Target, a GIY-YIG nuclease family protein from Enterobacteriaceae: IMNIKMEQFIYITKIRHIATGNTFIKLGYTNDMVRRCNELINHNTQFEFEDWQLYKQYNKNTGYRAIETKIHKQNRDYCANLTKEVMPDGNTECYPAHYENWFIAELSRYNFDRIF

Starting antibody Fv: VH: QVQLVQSGAEVKKPGSSVKVSCKASGGSFDDDIFSWVRQAPGQGLEYLGWILHILGIKKYNEKFKGRVTITADKSTSTAYMELSSLRSEDTAVYYCARQDVLIEPSSGLAYWGQGTMVTVSS VL: DVVMTQSPLSLPVTLGQPASISCRSSQSLRFSPTLNYLYWFQQRPGQSPRRLIYKASNRTSGVPDRFSGSGSGTDFTLKISRVEAEDVGVYYCMQTMHDPPTFGQGTKLEIK

Computed backbone of the complex, before any changes:
Amino acid sequence: IMNIKMEQFIYITKIRHIATGNTFIKLGYTNDMVRRCNELINHNTQFEFEDWQLYKQYNKNTGYRAIETKIHKQNRDYCANLTKEVMPDGNTECYPAHYENWFIAELSRYNFDRIF
Amino acid sequence: QVQLVQSGAEVKKPGSSVKVSCKASGGSFDDDIFSWVRQAPGQGLEYLGWILHILGIKKYNEKFKGRVTITADKSTSTAYMELSSLRSEDTAVYYCARQDVLIEPSSGLAYWGQGTMVTVSS
Amino acid sequence: DVVMTQSPLSLPVTLGQPASISCRSSQSLRFSPTLNYLYWFQQRPGQSPRRLIYKASNRTSGVPDRFSGSGSGTDFTLKISRVEAEDVGVYYCMQTMHDPPTFGQGTKLEIK
């Protein structure tokens, strides 16, 4: 049985720091997208969250966390290095917004399809 | 069987608003993206925006930002599109379309409603 | 916005003969080596659009096998191997690779 509440996803969301206008993307993993969307928004009050993208592999619902970890590890040098004071939840998984297409290409290389 | 039934035709004056409904049956309302597309008489198709209700996620074509509002009501399985500050060039047939994000990801406007004619005239 | 250009815009065809419609995009629609976010729709007179092809080459269930899609990157083709009377209508390509989704201007298929 497939539904959004029970599936794993890798997601990209565009975020904007309210005070400065600076924009970033966050690439993350979750096995509960409804909960994760709420957590990110409620915990990171200095940011606006918009332009969400969800990614899945066809007929595969395992191993997404390992792929997400590998992508971050391979791209550490491009990290935006937001502090926990600024972004309490997910600060180490953000990149300047102009890298968005690079990370989309990374996901396609791991056989992810964009849900929409 | 997936089905989309839209509200009836409307005649509106410039400057007013219209809200078109799209009642869905079959499939899973929570797991579907609902999109809105319009077609002016004798013209092609133009994309307005979409909603994935369960996540609270929407996106609008920037051309219509500020005038278009897309919403959904799970209790009635109905998606809505509201267009404000109507102009004569907004005269068109408005379609809702639907895709299941999990069964057919990126399947692109798989099921369409019958269309709603909106005529804007003074 | 990505511009989708269809050719021809008017396509008179004799019953039983093949038809071919071209769609060209101003930017690549390739997501991965095997995935292109390009779609074909048919709009019969007085009806809503109907999806024929998704992701460049996948035929929607219930669409006759005389319809096929091909292409990648910026150049895509819809082919009808043997045109039937019920095929009369306007055909649109659409892309979802880039925001906002955009449609071609349409190709009107008519029986001559």

The site brings together the target's N-terminal loop around I4, a helix bearing M33, V34 and C37, a strand around W52, and the C-terminal strand from D113 to F116. The heavy chain covers mostly hydrophobic surface, while the light chain makes polar contacts with target D113 and R114. Residues are numbered sequentially along each chain, not by an antibody scheme. All structures here are predictions, and every effect on binding is computed from them rather than measured.

## Heavy-chain I57→F

In CDR-H2, heavy-chain I57 rests against target W52. With phenylalanine in its place, predicted affinity rises, and this candidate becomes the reference. The ring keeps W52 and also reaches target C37, L54 and F116. Filling this hydrophobic patch probably outweighs the loss of some light-chain contacts with target R114.

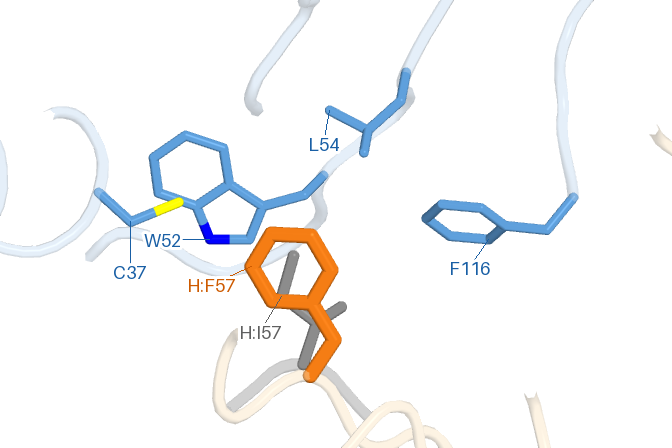
Heavy-chain I57→F, with the old side chain in gray, the new one in orange, and target C37, W52, L54 and F116 in blue. Here and below, any dashes link polar atoms that lie close in one sampled model; the text follows the consensus of the predictions, so the two can differ.

## Heavy-chain I103→W

Heavy-chain I103, in CDR-H3, only grazes target M2. The tryptophan candidate ranks worse and is dropped. The indole sits more fully against M2 and the light-chain contacts with target R114 return, but heavy-chain V101 loses target F116 and light-chain F31 loses target D113. The added bulk may shift how the antibody sits.

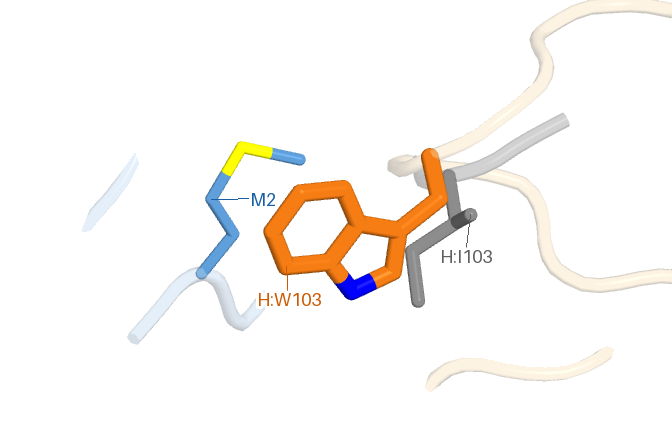
Heavy-chain I103→W beside target M2.

## Heavy-chain V101→I

Heavy-chain V101 of CDR-H3 lies among target I4, I115 and F116. Isoleucine leaves predicted affinity about level, so valine stays. The longer side chain meets the same partners, suggesting that an extra carbon fits but adds little.

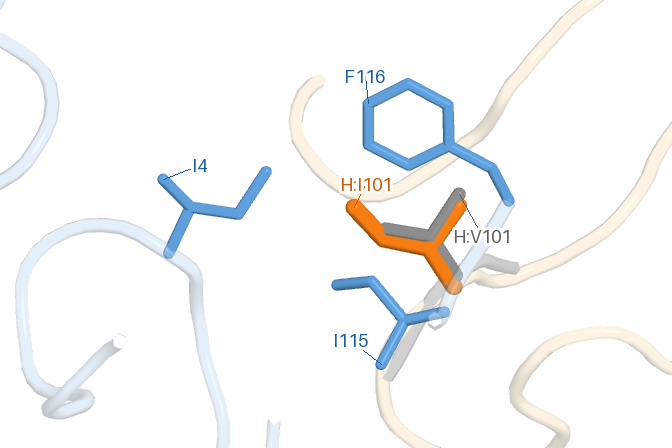
Heavy-chain V101→I with target I4, I115 and F116.

## Light-chain P101→Y

Light-chain P101, in CDR-L3, has no stable contact with the target. The swap to tyrosine ranks about the same and is not kept. The ring just brushes target F116, while heavy-chain V101 loses target I4, apparently for no net gain.

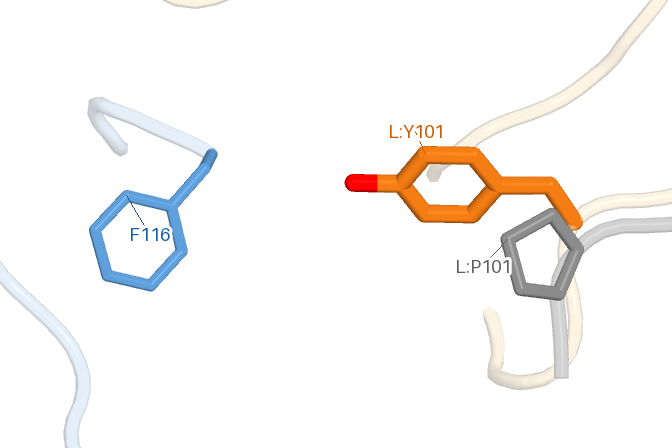
Light-chain P101→Y near target F116.

## Heavy-chain D32→S

Heavy-chain D32 sits in CDR-H1 without a consistent target partner. Serine is predicted to boost binding and joins F57 in the reference. It makes no steady contact either, so the contacts do not explain the gain.

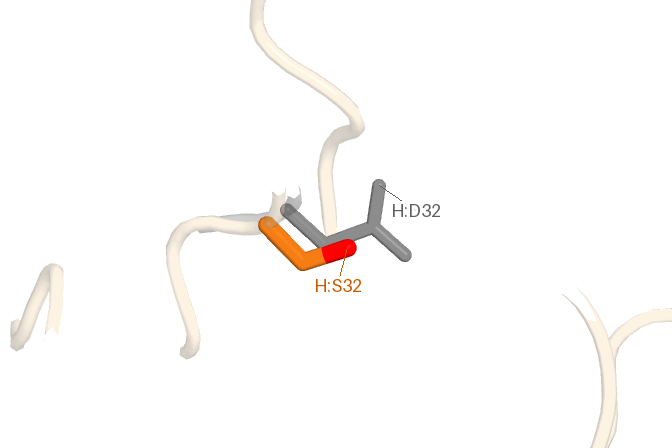
Heavy-chain D32→S, with no target residue close enough to draw.

## Heavy-chain V101→Y

This swap puts tyrosine where heavy-chain V101 touches target I4, I115 and F116. Predicted affinity falls, and valine is retained. Tyrosine holds I4 and I115 but loses F116. Since isoleucine is tolerated, the space seems suited to a compact aliphatic group rather than a large ring with a polar tip.

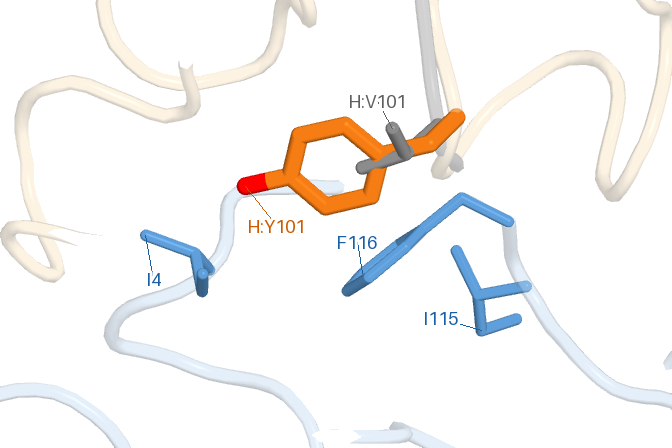
Heavy-chain V101→Y among target I4, I115 and F116.

## Heavy-chain K59→Y

Heavy-chain K59, in CDR-H2, forms a salt bridge with target D51. Tyrosine makes no appreciable difference to the ranking, and the reference stands. The bridge disappears with no stable contact in its place, so it may contribute little, as is common for charge pairs exposed to water.

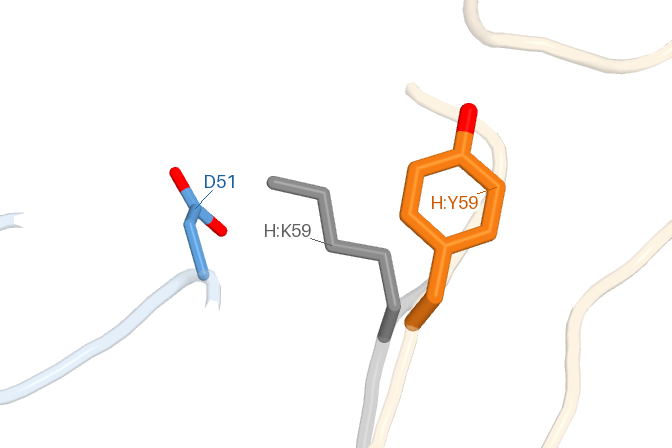
Heavy-chain K59→Y and target D51.

## Heavy-chain F57→L

Heavy-chain F57 spans target C37, W52, L54 and F116. The leucine candidate is predicted to bind worse, so phenylalanine remains. Like the original isoleucine, leucine reaches only W52. Hydrophobicity alone therefore seems insufficient: covering this patch probably takes the breadth of a ring.

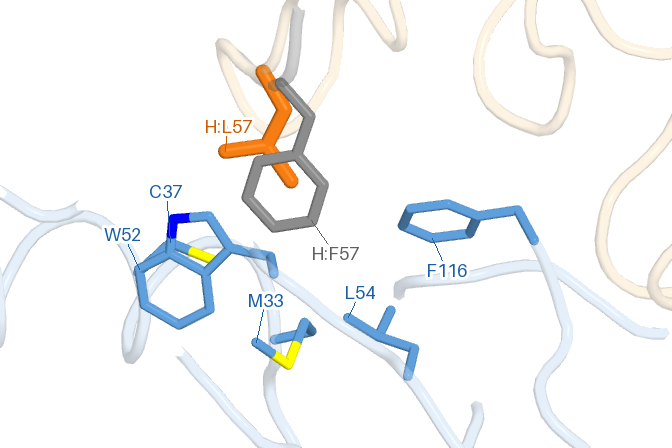
Heavy-chain F57→L with target M33, C37, W52, L54 and F116.

## Light-chain M97→D

In the reference, light-chain M97 of CDR-L3 makes only glancing contact with target R114. Predicted binding is essentially unchanged with aspartate, which is not adopted. Although an acid could pair with arginine, the contact stays marginal. Light-chain F31 also loses target S108, and light-chain Y37 loses its hydrogen bond to the R114 backbone.

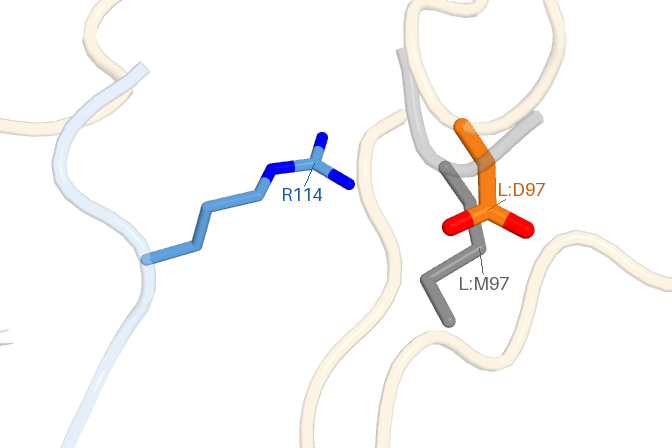
Light-chain M97→D beside target R114.

## Heavy-chain S106→N

Heavy-chain S106, in CDR-H3, hydrogen-bonds to the backbone of target R114 and I115. Asparagine ranks alongside the reference, so serine stays. The new residue keeps the backbone-to-backbone bond with I115 and leans on target I115 and F116, but gives up the bond to R114. These changes plausibly cancel.

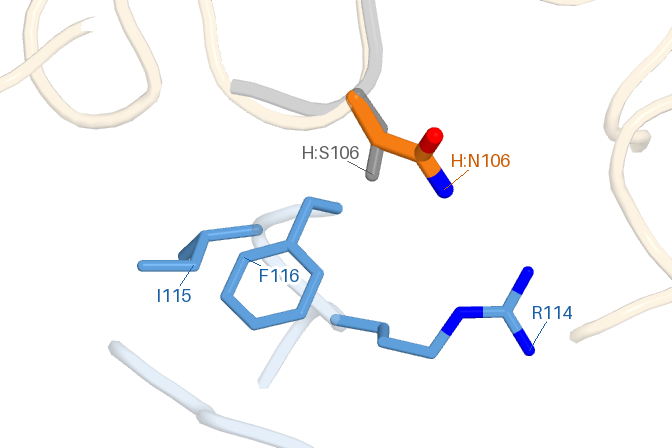
Heavy-chain S106→N along target R114, I115 and F116.

## Heavy-chain P105→E

Heavy-chain P105 of CDR-H3 lies against target I115. With glutamate, the candidate is predicted to bind better and becomes the reference. The new side chain has no lasting target contact, so no direct interaction accounts for the result. Proline restricts the backbone, and removing it may let the loop settle more favorably.

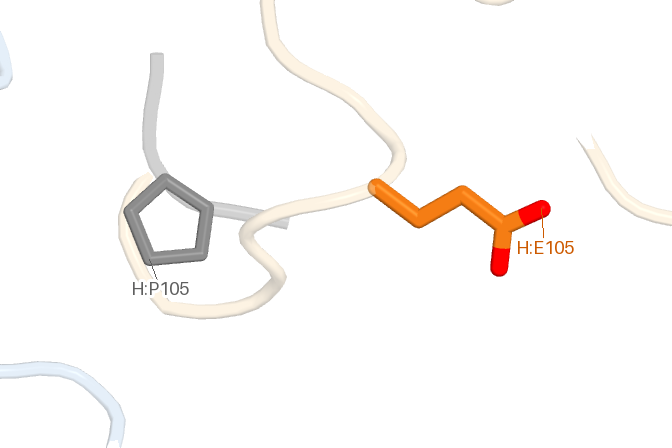
Heavy-chain P105→E, with the old binder laid onto the new pose and no target residue near enough to draw.

## Heavy-chain L102→W

In CDR-H3, heavy-chain L102 nestles among target M2, N3, E7, F9 and K56. Tryptophan is predicted to diminish binding and is set aside. It keeps all those partners and adds target I4, while heavy-chain V101 gains F9. More contact need not mean a better fit; the indole may crowd a space that leucine already fills.

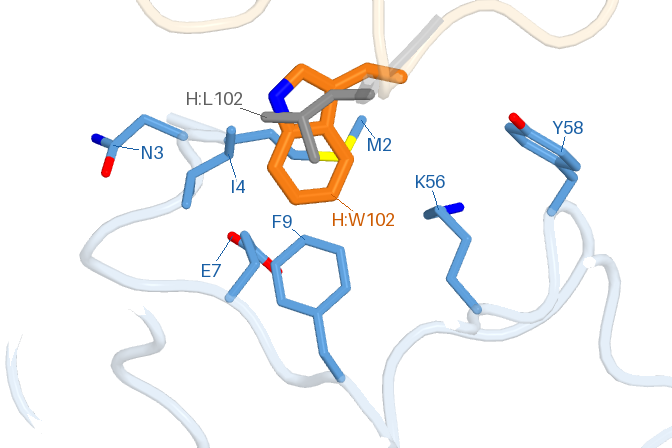
Heavy-chain L102→W amid target M2, N3, I4, E7, F9, K56 and Y58.

## Heavy-chain D31→W

Heavy-chain D31, in CDR-H1, touches target N3 and hydrogen-bonds to the backbone of target I4. Predicted affinity holds roughly steady with tryptophan, and aspartate is kept. The ring merely skims target F9 and M33, and other heavy-chain contacts with N3, I4 and K5 are lost. The contacts leave it unclear why this costs so little.

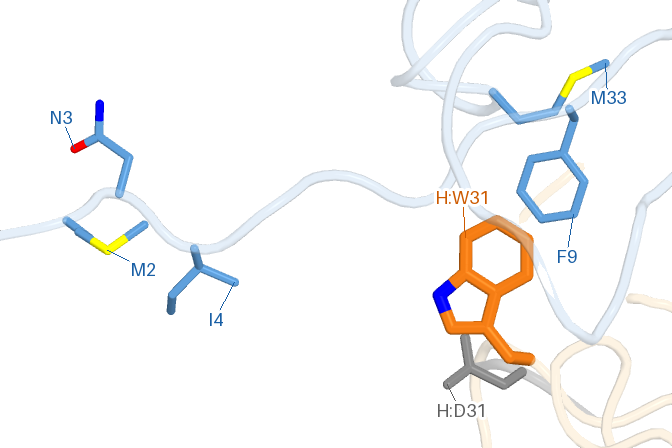
Heavy-chain D31→W near target M2, N3, I4, F9 and M33.

## Heavy-chain I54→L

Heavy-chain I54 of CDR-H2 meets target I4, K5 and V34. Leucine ranks about equally, leaving the reference as it is. It has the same partners, and although heavy-chain D31 and V101 gain contact with target I4 and F9 respectively, the two isomers appear interchangeable here.

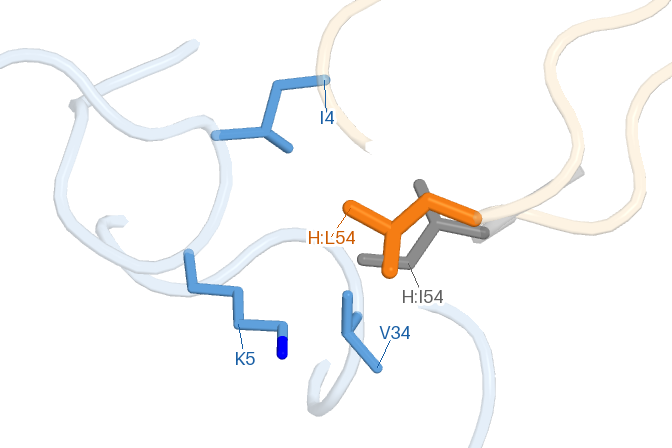
Heavy-chain I54→L with target I4, K5 and V34.

## Light-chain D99→P

Light-chain D99, in CDR-L3, does not steadily engage the target. The swap to proline is neutral for predicted binding and is not carried forward. Proline finds no partner either, which probably explains the indifference.

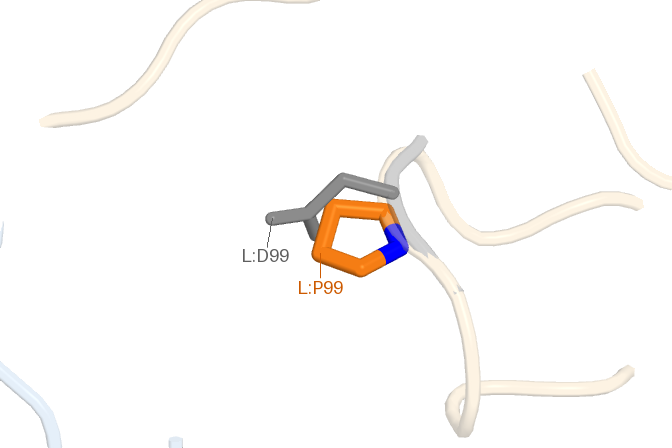
Light-chain D99→P, with no target residue within drawing range.

## The final design

The best design overall: VH: QVQLVQSGAEVKKPGSSVKVSCKASGGSFDDSIFSWVRQAPGQGLEYLGWILHILGFKKYNEKFKGRVTITADKSTSTAYMELSSLRSEDTAVYYCARQDVLIEESSGLAYWGQGTMVTVSS VL: DVVMTQSPLSLPVTLGQPASISCRSSQSLRFSPTLNYLYWFQQRPGQSPRRLIYKASNRTSGVPDRFSGSGSGTDFTLKISRVEAEDVGVYYCMQTMHDPPTFGQGTKLEIK

It carries heavy-chain D32→S/I57→F/P105→E, ranks far better than the start, and has a confidently predicted interface. In its model, target Y58 hydrogen-bonds with the backbone of heavy-chain V101 and touches heavy-chain E104, which also lies near the like charge of target D113.

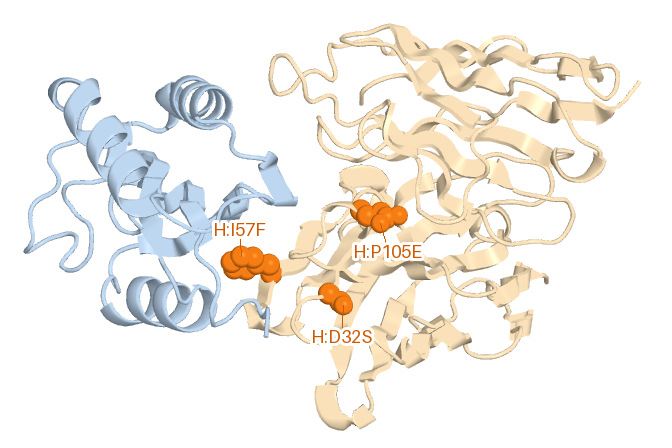
The final complex, with the target in pale blue, the binder in pale orange, and side chains that differ from the start as orange spheres.

## What this target wants

The predictions favor a hydrophobic heavy-chain surface with side chains sized to each space. Heavy-chain position 57 does best with phenylalanine over target C37, W52 and F116, position 101 with valine or isoleucine between target I4 and I115, and position 102 with leucine against the target's N-terminal segment. Heavy-chain position 54 accepts isoleucine or leucine, while serine at 32 and glutamate at 105 are favored without steady contacts of their own.

Heavy-chain I33, W50 and L52 surround target F116, and light-chain Y37, K55 and the CDR-L3 backbone supply polar partners for target D113 and R114, though these roles rest on the modelled contacts alone.

The predictions argue against large aromatics at heavy-chain positions 101 to 103, even when they add contacts, and against trading the ring at heavy-chain position 57 for a branched aliphatic side chain.